Engineer: The target is HBS1-like protein N-terminal domain-containing protein, from Dikarya.

Target sequence: MAPFNDDDLADYDNSAGEEEFVEDSLNDEEYDKLYETLPKLKELMASYNNSINEMALKEALYFNYYELSDAIEELKSKFPKKKETEQRGL

Starting nanobody: QVQLQESGGGLVQPGGSLRLSCAASGFTLSDYDMYWVRQAPEKGLEWVSTINARRGNAYYKDSVKGRFTVSRDNAKNTLYLQMNSLKPEDAAQYYCATDDPETGYFPYYRGQGTQVTVSS

Analyst: All structures and binding outcomes here are computed predictions, not experimental findings.

Engineer: Would the binder with p.Arg54Val and p.Asn57Leu be predicted to bind less well than its parent, the starting design?

Analyst: Yes, less well. In CDR2, Arg54 forms a salt bridge with target Asp24, which valine only grazes. Leu57 trades a hydrogen bond to target Asp32 for packing against target Tyr31. This acidic stretch probably prefers polar partners, and the parent stays.

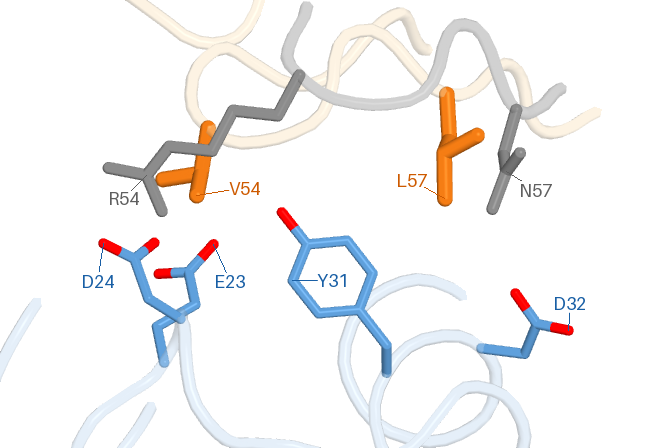
Changes p.Arg54Val and p.Asn57Leu near target Asp24, Tyr31 and Asp32, with old side chains gray, new ones orange and target residues blue. Here and below, any dashes link polar atoms that lie close in one sampled model; only those that persist from model to model count as bonds in the text.

Engineer: Classify the predicted effect of p.Thr50Asn with p.Tyr59Trp: enhancing, neutral or detrimental?

Analyst: Strongly detrimental. In the parent's CDR2, Thr50 brushes target Pro39, while Tyr59 hydrogen-bonds to target Asp32 and lies against target Asp32, Tyr35 and Glu36. The variant cannot be placed reliably, so its contacts are unknown.

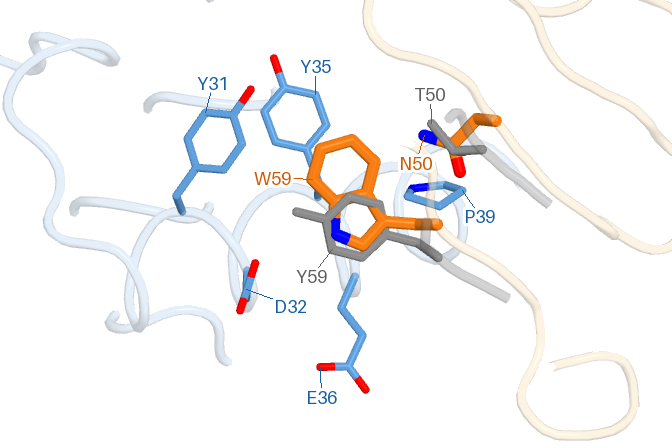
Changes p.Thr50Asn and p.Tyr59Trp near target Asp32, Tyr35 and Pro39.

Engineer: Categorise p.Thr50Tyr with p.Tyr59Phe: expected to enhance, reduce or preserve affinity?

Analyst: Expected to reduce it greatly, with no dependable pose. Phenylalanine lacks the hydroxyl for bonding to target Asp32, and tyrosine might crowd target Pro39. Either could be responsible.

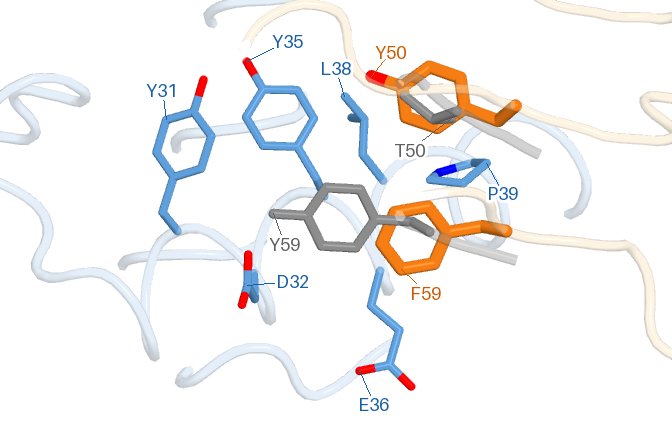
Changes p.Thr50Tyr and p.Tyr59Phe near target Asp32, Tyr35 and Pro39.

Engineer: Do p.Asp33Tyr and p.Phe106Tyr loosen the binder's modelled hold?

Analyst: Yes, greatly. The parent's Asp33, in CDR1, skims target Tyr35, and its Phe106, in CDR3, rests against target Lys42. The variant's placement is too uncertain to show what replaces these contacts.

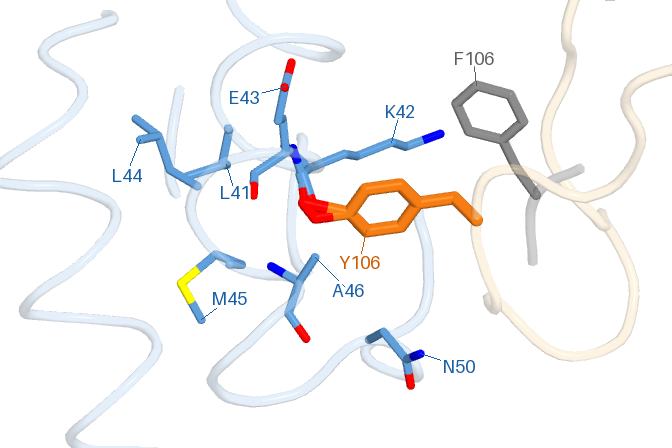
Change p.Phe106Tyr near target Lys42, Glu43 and Ala46.

Engineer: Would p.Asp33Ala with p.Tyr105Ser be predicted to bind less well?

Analyst: Yes, far less well, without a settled pose. In CDR3, Tyr105 lies against target Ser51 and hydrogen-bonds to its backbone. That ring and the charge of binder Asp33 disappear together, so their effects cannot be separated.

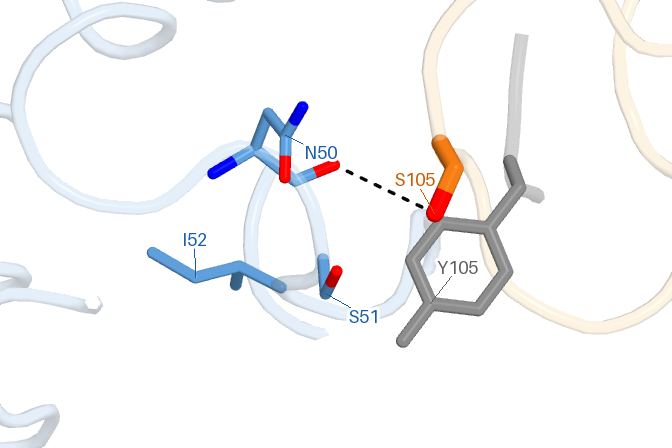
Change p.Tyr105Ser near target Asn50, Ser51 and Ile52.

Engineer: How do the predictions classify p.Asp33Val with p.Arg54Phe?

Analyst: As strongly detrimental, with no trustworthy placement. Two charged binder residues become hydrophobic, and phenylalanine cannot replace the salt bridge to target Asp24, which may explain part of the loss.

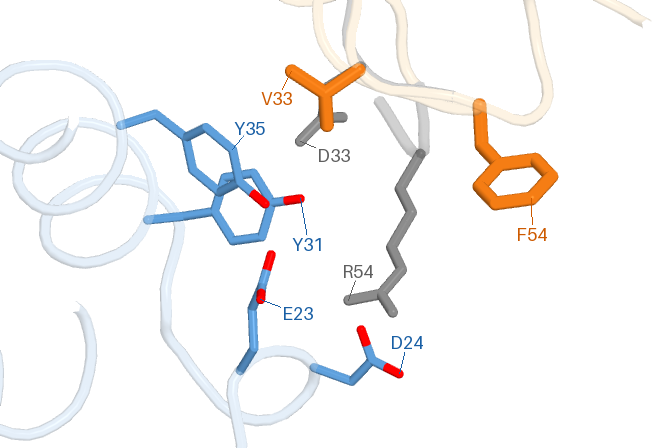
Changes p.Asp33Val and p.Arg54Phe, laid onto the parent's pose, near target Asp24, Tyr31 and Tyr35.

Engineer: Which affinity category fits p.Met34Asn with p.Phe106Tyr?

Analyst: Affinity-neutral, as computed. Neither residue at binder position 34, in CDR1, steadily contacts the target, and either ring at 106 meets target Lys42. This suggests that p.Asp33Tyr drives the earlier loss alongside p.Phe106Tyr. The parent stays.

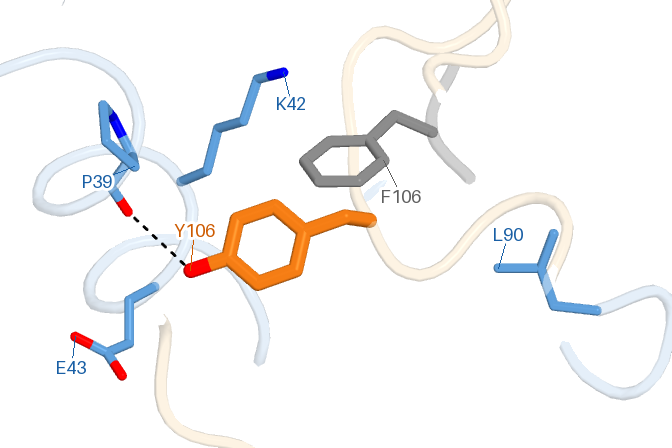
Change p.Phe106Tyr near target Pro39, Lys42 and Glu43.

Engineer: Do p.Tyr59Gln and p.Asp99Leu reduce the predicted hold?

Analyst: Yes, sharply, and no reliable pose emerges. Asp99, in CDR3, forms a salt bridge with target Lys42 but sits near target Glu54. Leucine removes both the attraction and the possible repulsion, while glutamine removes the ring at binder position 59.

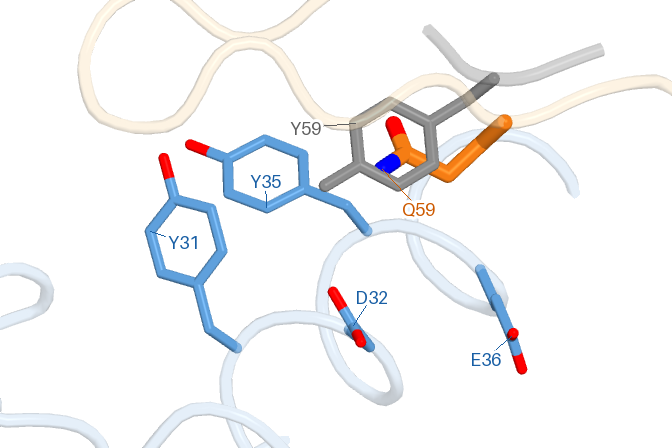
Change p.Tyr59Gln near target Asp32, Tyr35 and Glu36.

Engineer: Would p.Asn52Gly with p.Tyr59Arg be expected to bind less well?

Analyst: Yes, far less well. Asn52, in CDR2, packs and hydrogen-bonds with target Tyr31, and glycine has no side chain to offer. Arginine might seem suited to target Asp32 and Glu36, yet this pair yields no convincing pose.

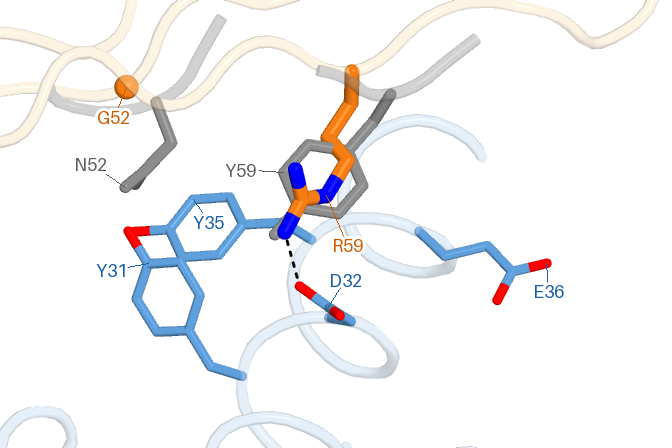
Changes p.Asn52Gly and p.Tyr59Arg near target Tyr31, Asp32 and Glu36.

Engineer: Classify p.Tyr35Thr with p.Tyr59Val for modelled affinity.

Analyst: Strongly detrimental, with the placement unresolved. The binder's own Tyr35, in CDR1, lightly touches target Lys42 and Glu54. Both changes shrink aromatic side chains, and valine probably cannot cover the target helix as Tyr59 does.

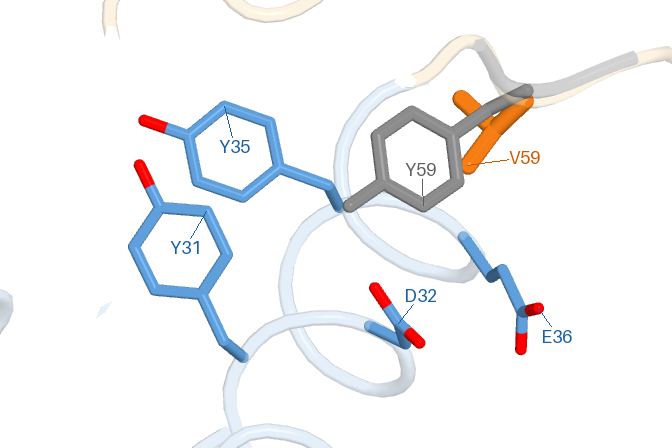
Change p.Tyr59Val, laid onto the parent's pose, near target Asp32, Tyr35 and Glu36.

Engineer: Categorise the predicted effect of p.Asp33Met with p.Tyr59His.

Analyst: Heavily affinity-reducing. Histidine is aromatic and polar but shorter than tyrosine, so it may miss target Asp32. Without a dependable pose, and with binder Asp33 also replaced, that remains a guess.

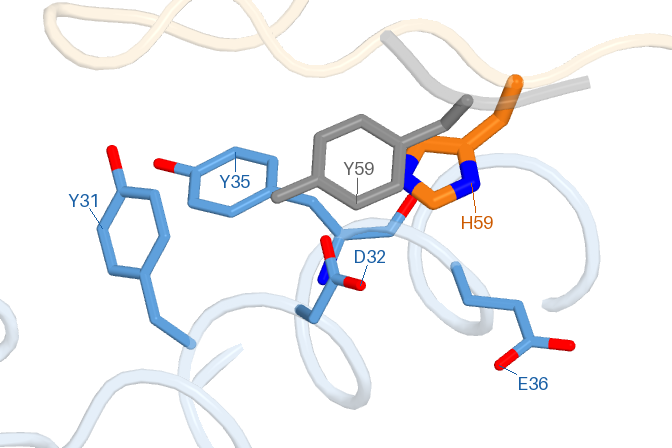
Change p.Tyr59His near target Asp32, Tyr35 and Glu36.

Engineer: Do p.Asn52Trp and p.Gly104Tyr weaken the computed hold?

Analyst: Yes, greatly. Binder Asn52 sits against target Tyr31, and Gly104, in CDR3, grazes target Lys42 and Glu54. Large rings may not fit there, though there is no reliable pose to confirm it.

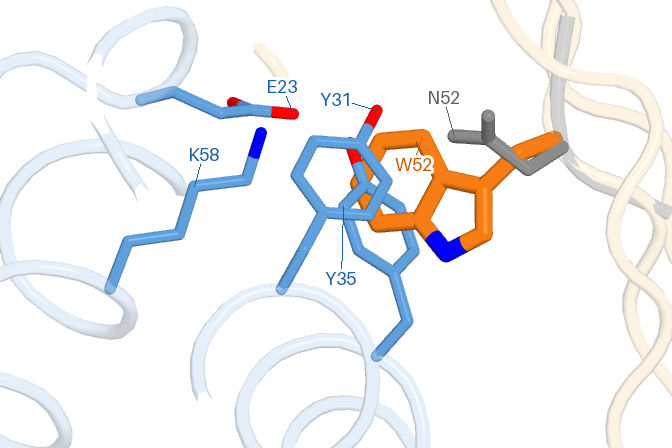
Change p.Asn52Trp, laid onto the parent's pose, near target Tyr31, Tyr35 and Lys58.

Engineer: Would p.Pro101Ile with p.Tyr105Gly be predicted to bind less well?

Analyst: No, better, and this becomes the parent. Position 101, in CDR3, makes no steady contact before or after. Gly105 gives up tyrosine's contacts with target Ser51 and just brushes target Asn50 and Ile52. The pose shifts, and binder Tyr108 now lies against target Lys42. The changed residues' contacts do not explain the gain; the loop may settle differently.

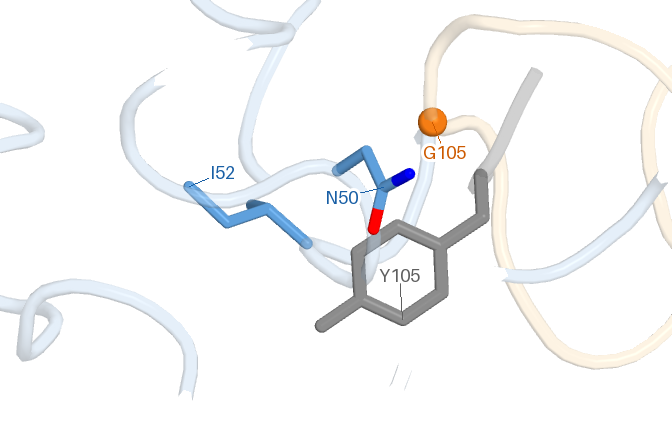
Change p.Tyr105Gly, with the old binder laid onto the new pose, near target Asn50 and Ile52.

Engineer: Is p.Gly105Ser with p.Phe106Tyr modelled as enhancing, neutral or detrimental?

Analyst: Detrimental, so neither is kept. Ser105 adds a hydrogen bond to target Ser51. Tyr106 keeps target Lys42 and Ala46, exchanges packing against Glu43 for Asn50 and Leu57, and bonds to the target's Asn49 backbone. Binder Tyr35 gains packing with target Pro39, while binder Asn52 loses it with target Tyr31. These contacts do not readily explain the decline.

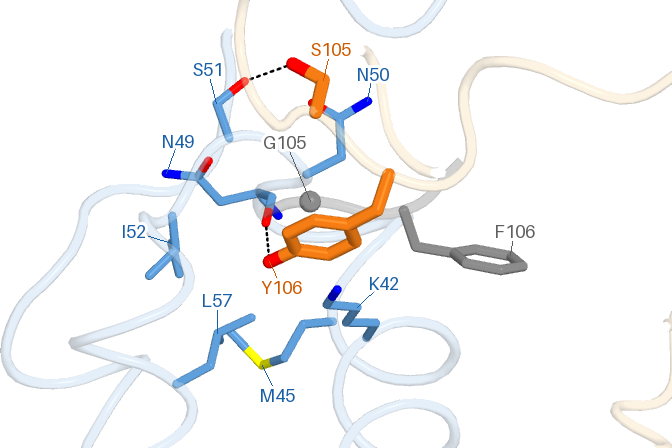
Changes p.Gly105Ser and p.Phe106Tyr near target Lys42, Asn49, Asn50 and Ser51.

Engineer: Which predicted category fits p.Tyr59Asn with p.Thr103Leu?

Analyst: Strongly affinity-reducing, with no credible pose. In this parent, CDR3's Thr103 rests against target Ser51. Leucine may disturb that, and asparagine probably cannot reproduce the packing of binder Tyr59.

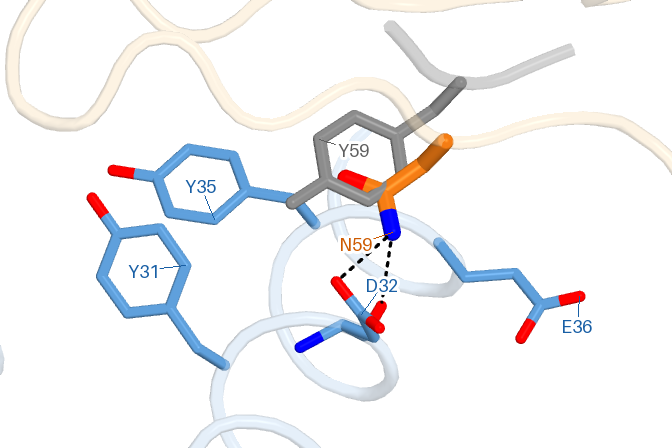
Change p.Tyr59Asn near target Asp32, Tyr35 and Glu36.

Engineer: Do p.Tyr35Phe and p.Asn52Ser reduce the modelled hold?

Analyst: No, the predicted hold becomes firmer, and both carry forward. Binder Phe35 loses the hydrogen bond that tyrosine makes to target Lys42 in this parent. The smaller Ser52 keeps the bond to target Tyr31 and the packing with target Tyr31 and Tyr35. As the pose shifts, binder Thr50 meets target Tyr35, and binder Asp33 gains a salt bridge to target Lys58, though it also nears target Glu23. This reseating may explain the gain, but neither change is isolated.

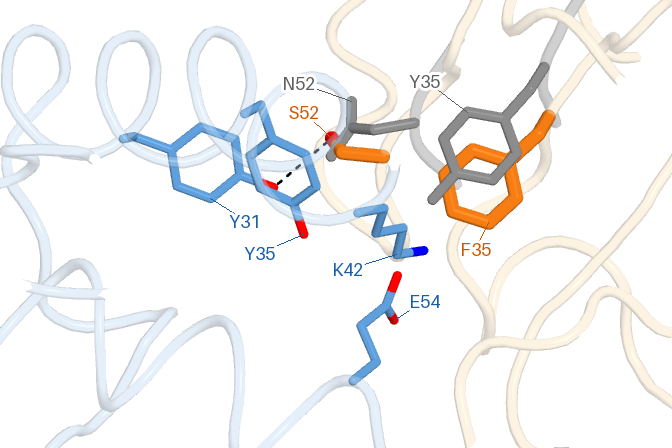
Changes p.Tyr35Phe and p.Asn52Ser near target Tyr31, Tyr35, Lys42 and Glu54.

Engineer: Would p.Phe106Tyr with p.Pro107Phe be expected to bind less well?

Analyst: No, better, so this round gives a new parent. In CDR3, Tyr106 keeps target Asn50 and adds Ser51. Where Pro107 meets only target Ser51, Phe107 nestles among target Lys42, Asn50, Ser51, Ile52 and Leu57, and its backbone hydrogen-bonds with that of Asn50. Binder Asp100 also reaches target Asn53. Replacing proline frees a backbone NH and adds hydrophobic surface, which plausibly helps, although the credit belongs to the pair.

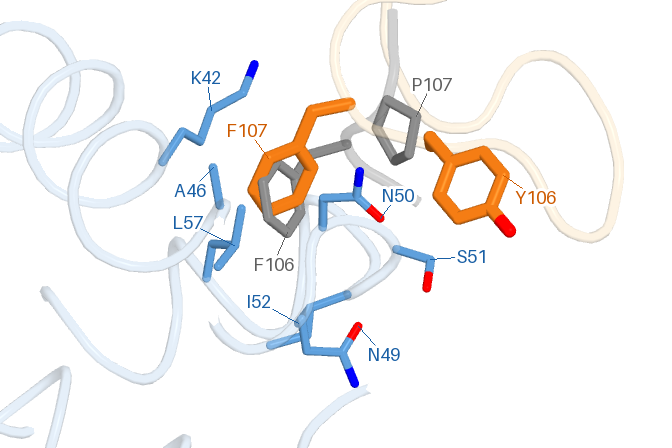
Changes p.Phe106Tyr and p.Pro107Phe near target Lys42, Asn50, Ile52 and Leu57.

Engineer: Classify the computed effect of p.Asp33Phe with p.Tyr59Lys.

Analyst: Strongly detrimental, leaving the pose uncertain. Phenylalanine can make neither Asp33's salt bridge to target Lys58 nor its hydrogen bond to target Tyr35. Lysine lacks the ring that Tyr59 lays against target Asp32 and Tyr35.

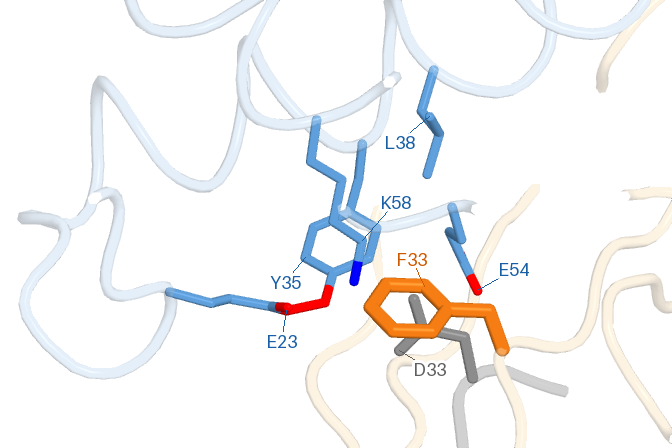
Change p.Asp33Phe near target Tyr35, Glu54 and Lys58.

Engineer: Which design is best overall?

Analyst: The one carrying p.Tyr35Phe, p.Asn52Ser, p.Pro101Ile, p.Tyr105Gly, p.Phe106Tyr and p.Pro107Phe. It is predicted to bind far better than the start, with a confidently modelled interface.

Its sequence: QVQLQESGGGLVQPGGSLRLSCAASGFTLSDYDMFWVRQAPEKGLEWVSTISARRGNAYYKDSVKGRFTVSRDNAKNTLYLQMNSLKPEDAAQYYCATDDIETGGYFYYRGQGTQVTVSS

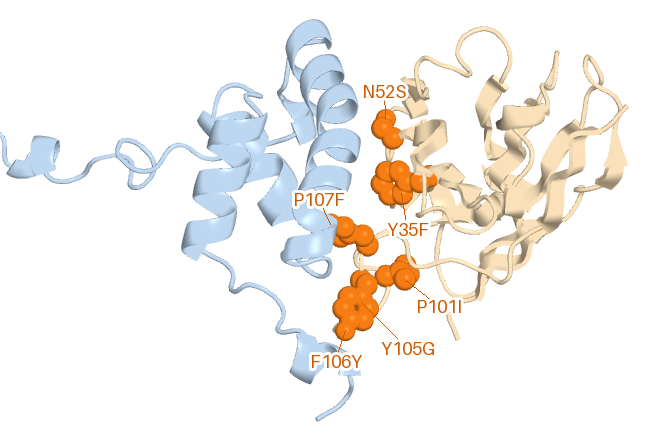
The whole final complex, with the target pale blue, the binder pale orange and side chains that differ from the start as orange spheres.

Engineer: What does this target want from a binder?

Analyst: The predictions favor a polar CDR2 along the target's acidic stretch. Binder Arg54 and Arg55 pair with target Asp24 and Asp28, a small Ser52 bonds to target Tyr31, and Tyr59 offers a ring and hydroxyl to target Tyr35 and Asp32. Binder Asp33 and Asp99 pair with target Lys58 and Lys42, while framework Trp47 covers target Pro39. In CDR3, they favor glycine at 105 followed by aromatics at 106 to 108, set against target Lys42, Leu57 and the loop from Asn50 to Ile52.

They disfavor replacing binder Tyr59 or Asp33, making Arg54 hydrophobic, or putting large rings at 52 and 104. Those changes all come in pairs, so each individual warning is an inference.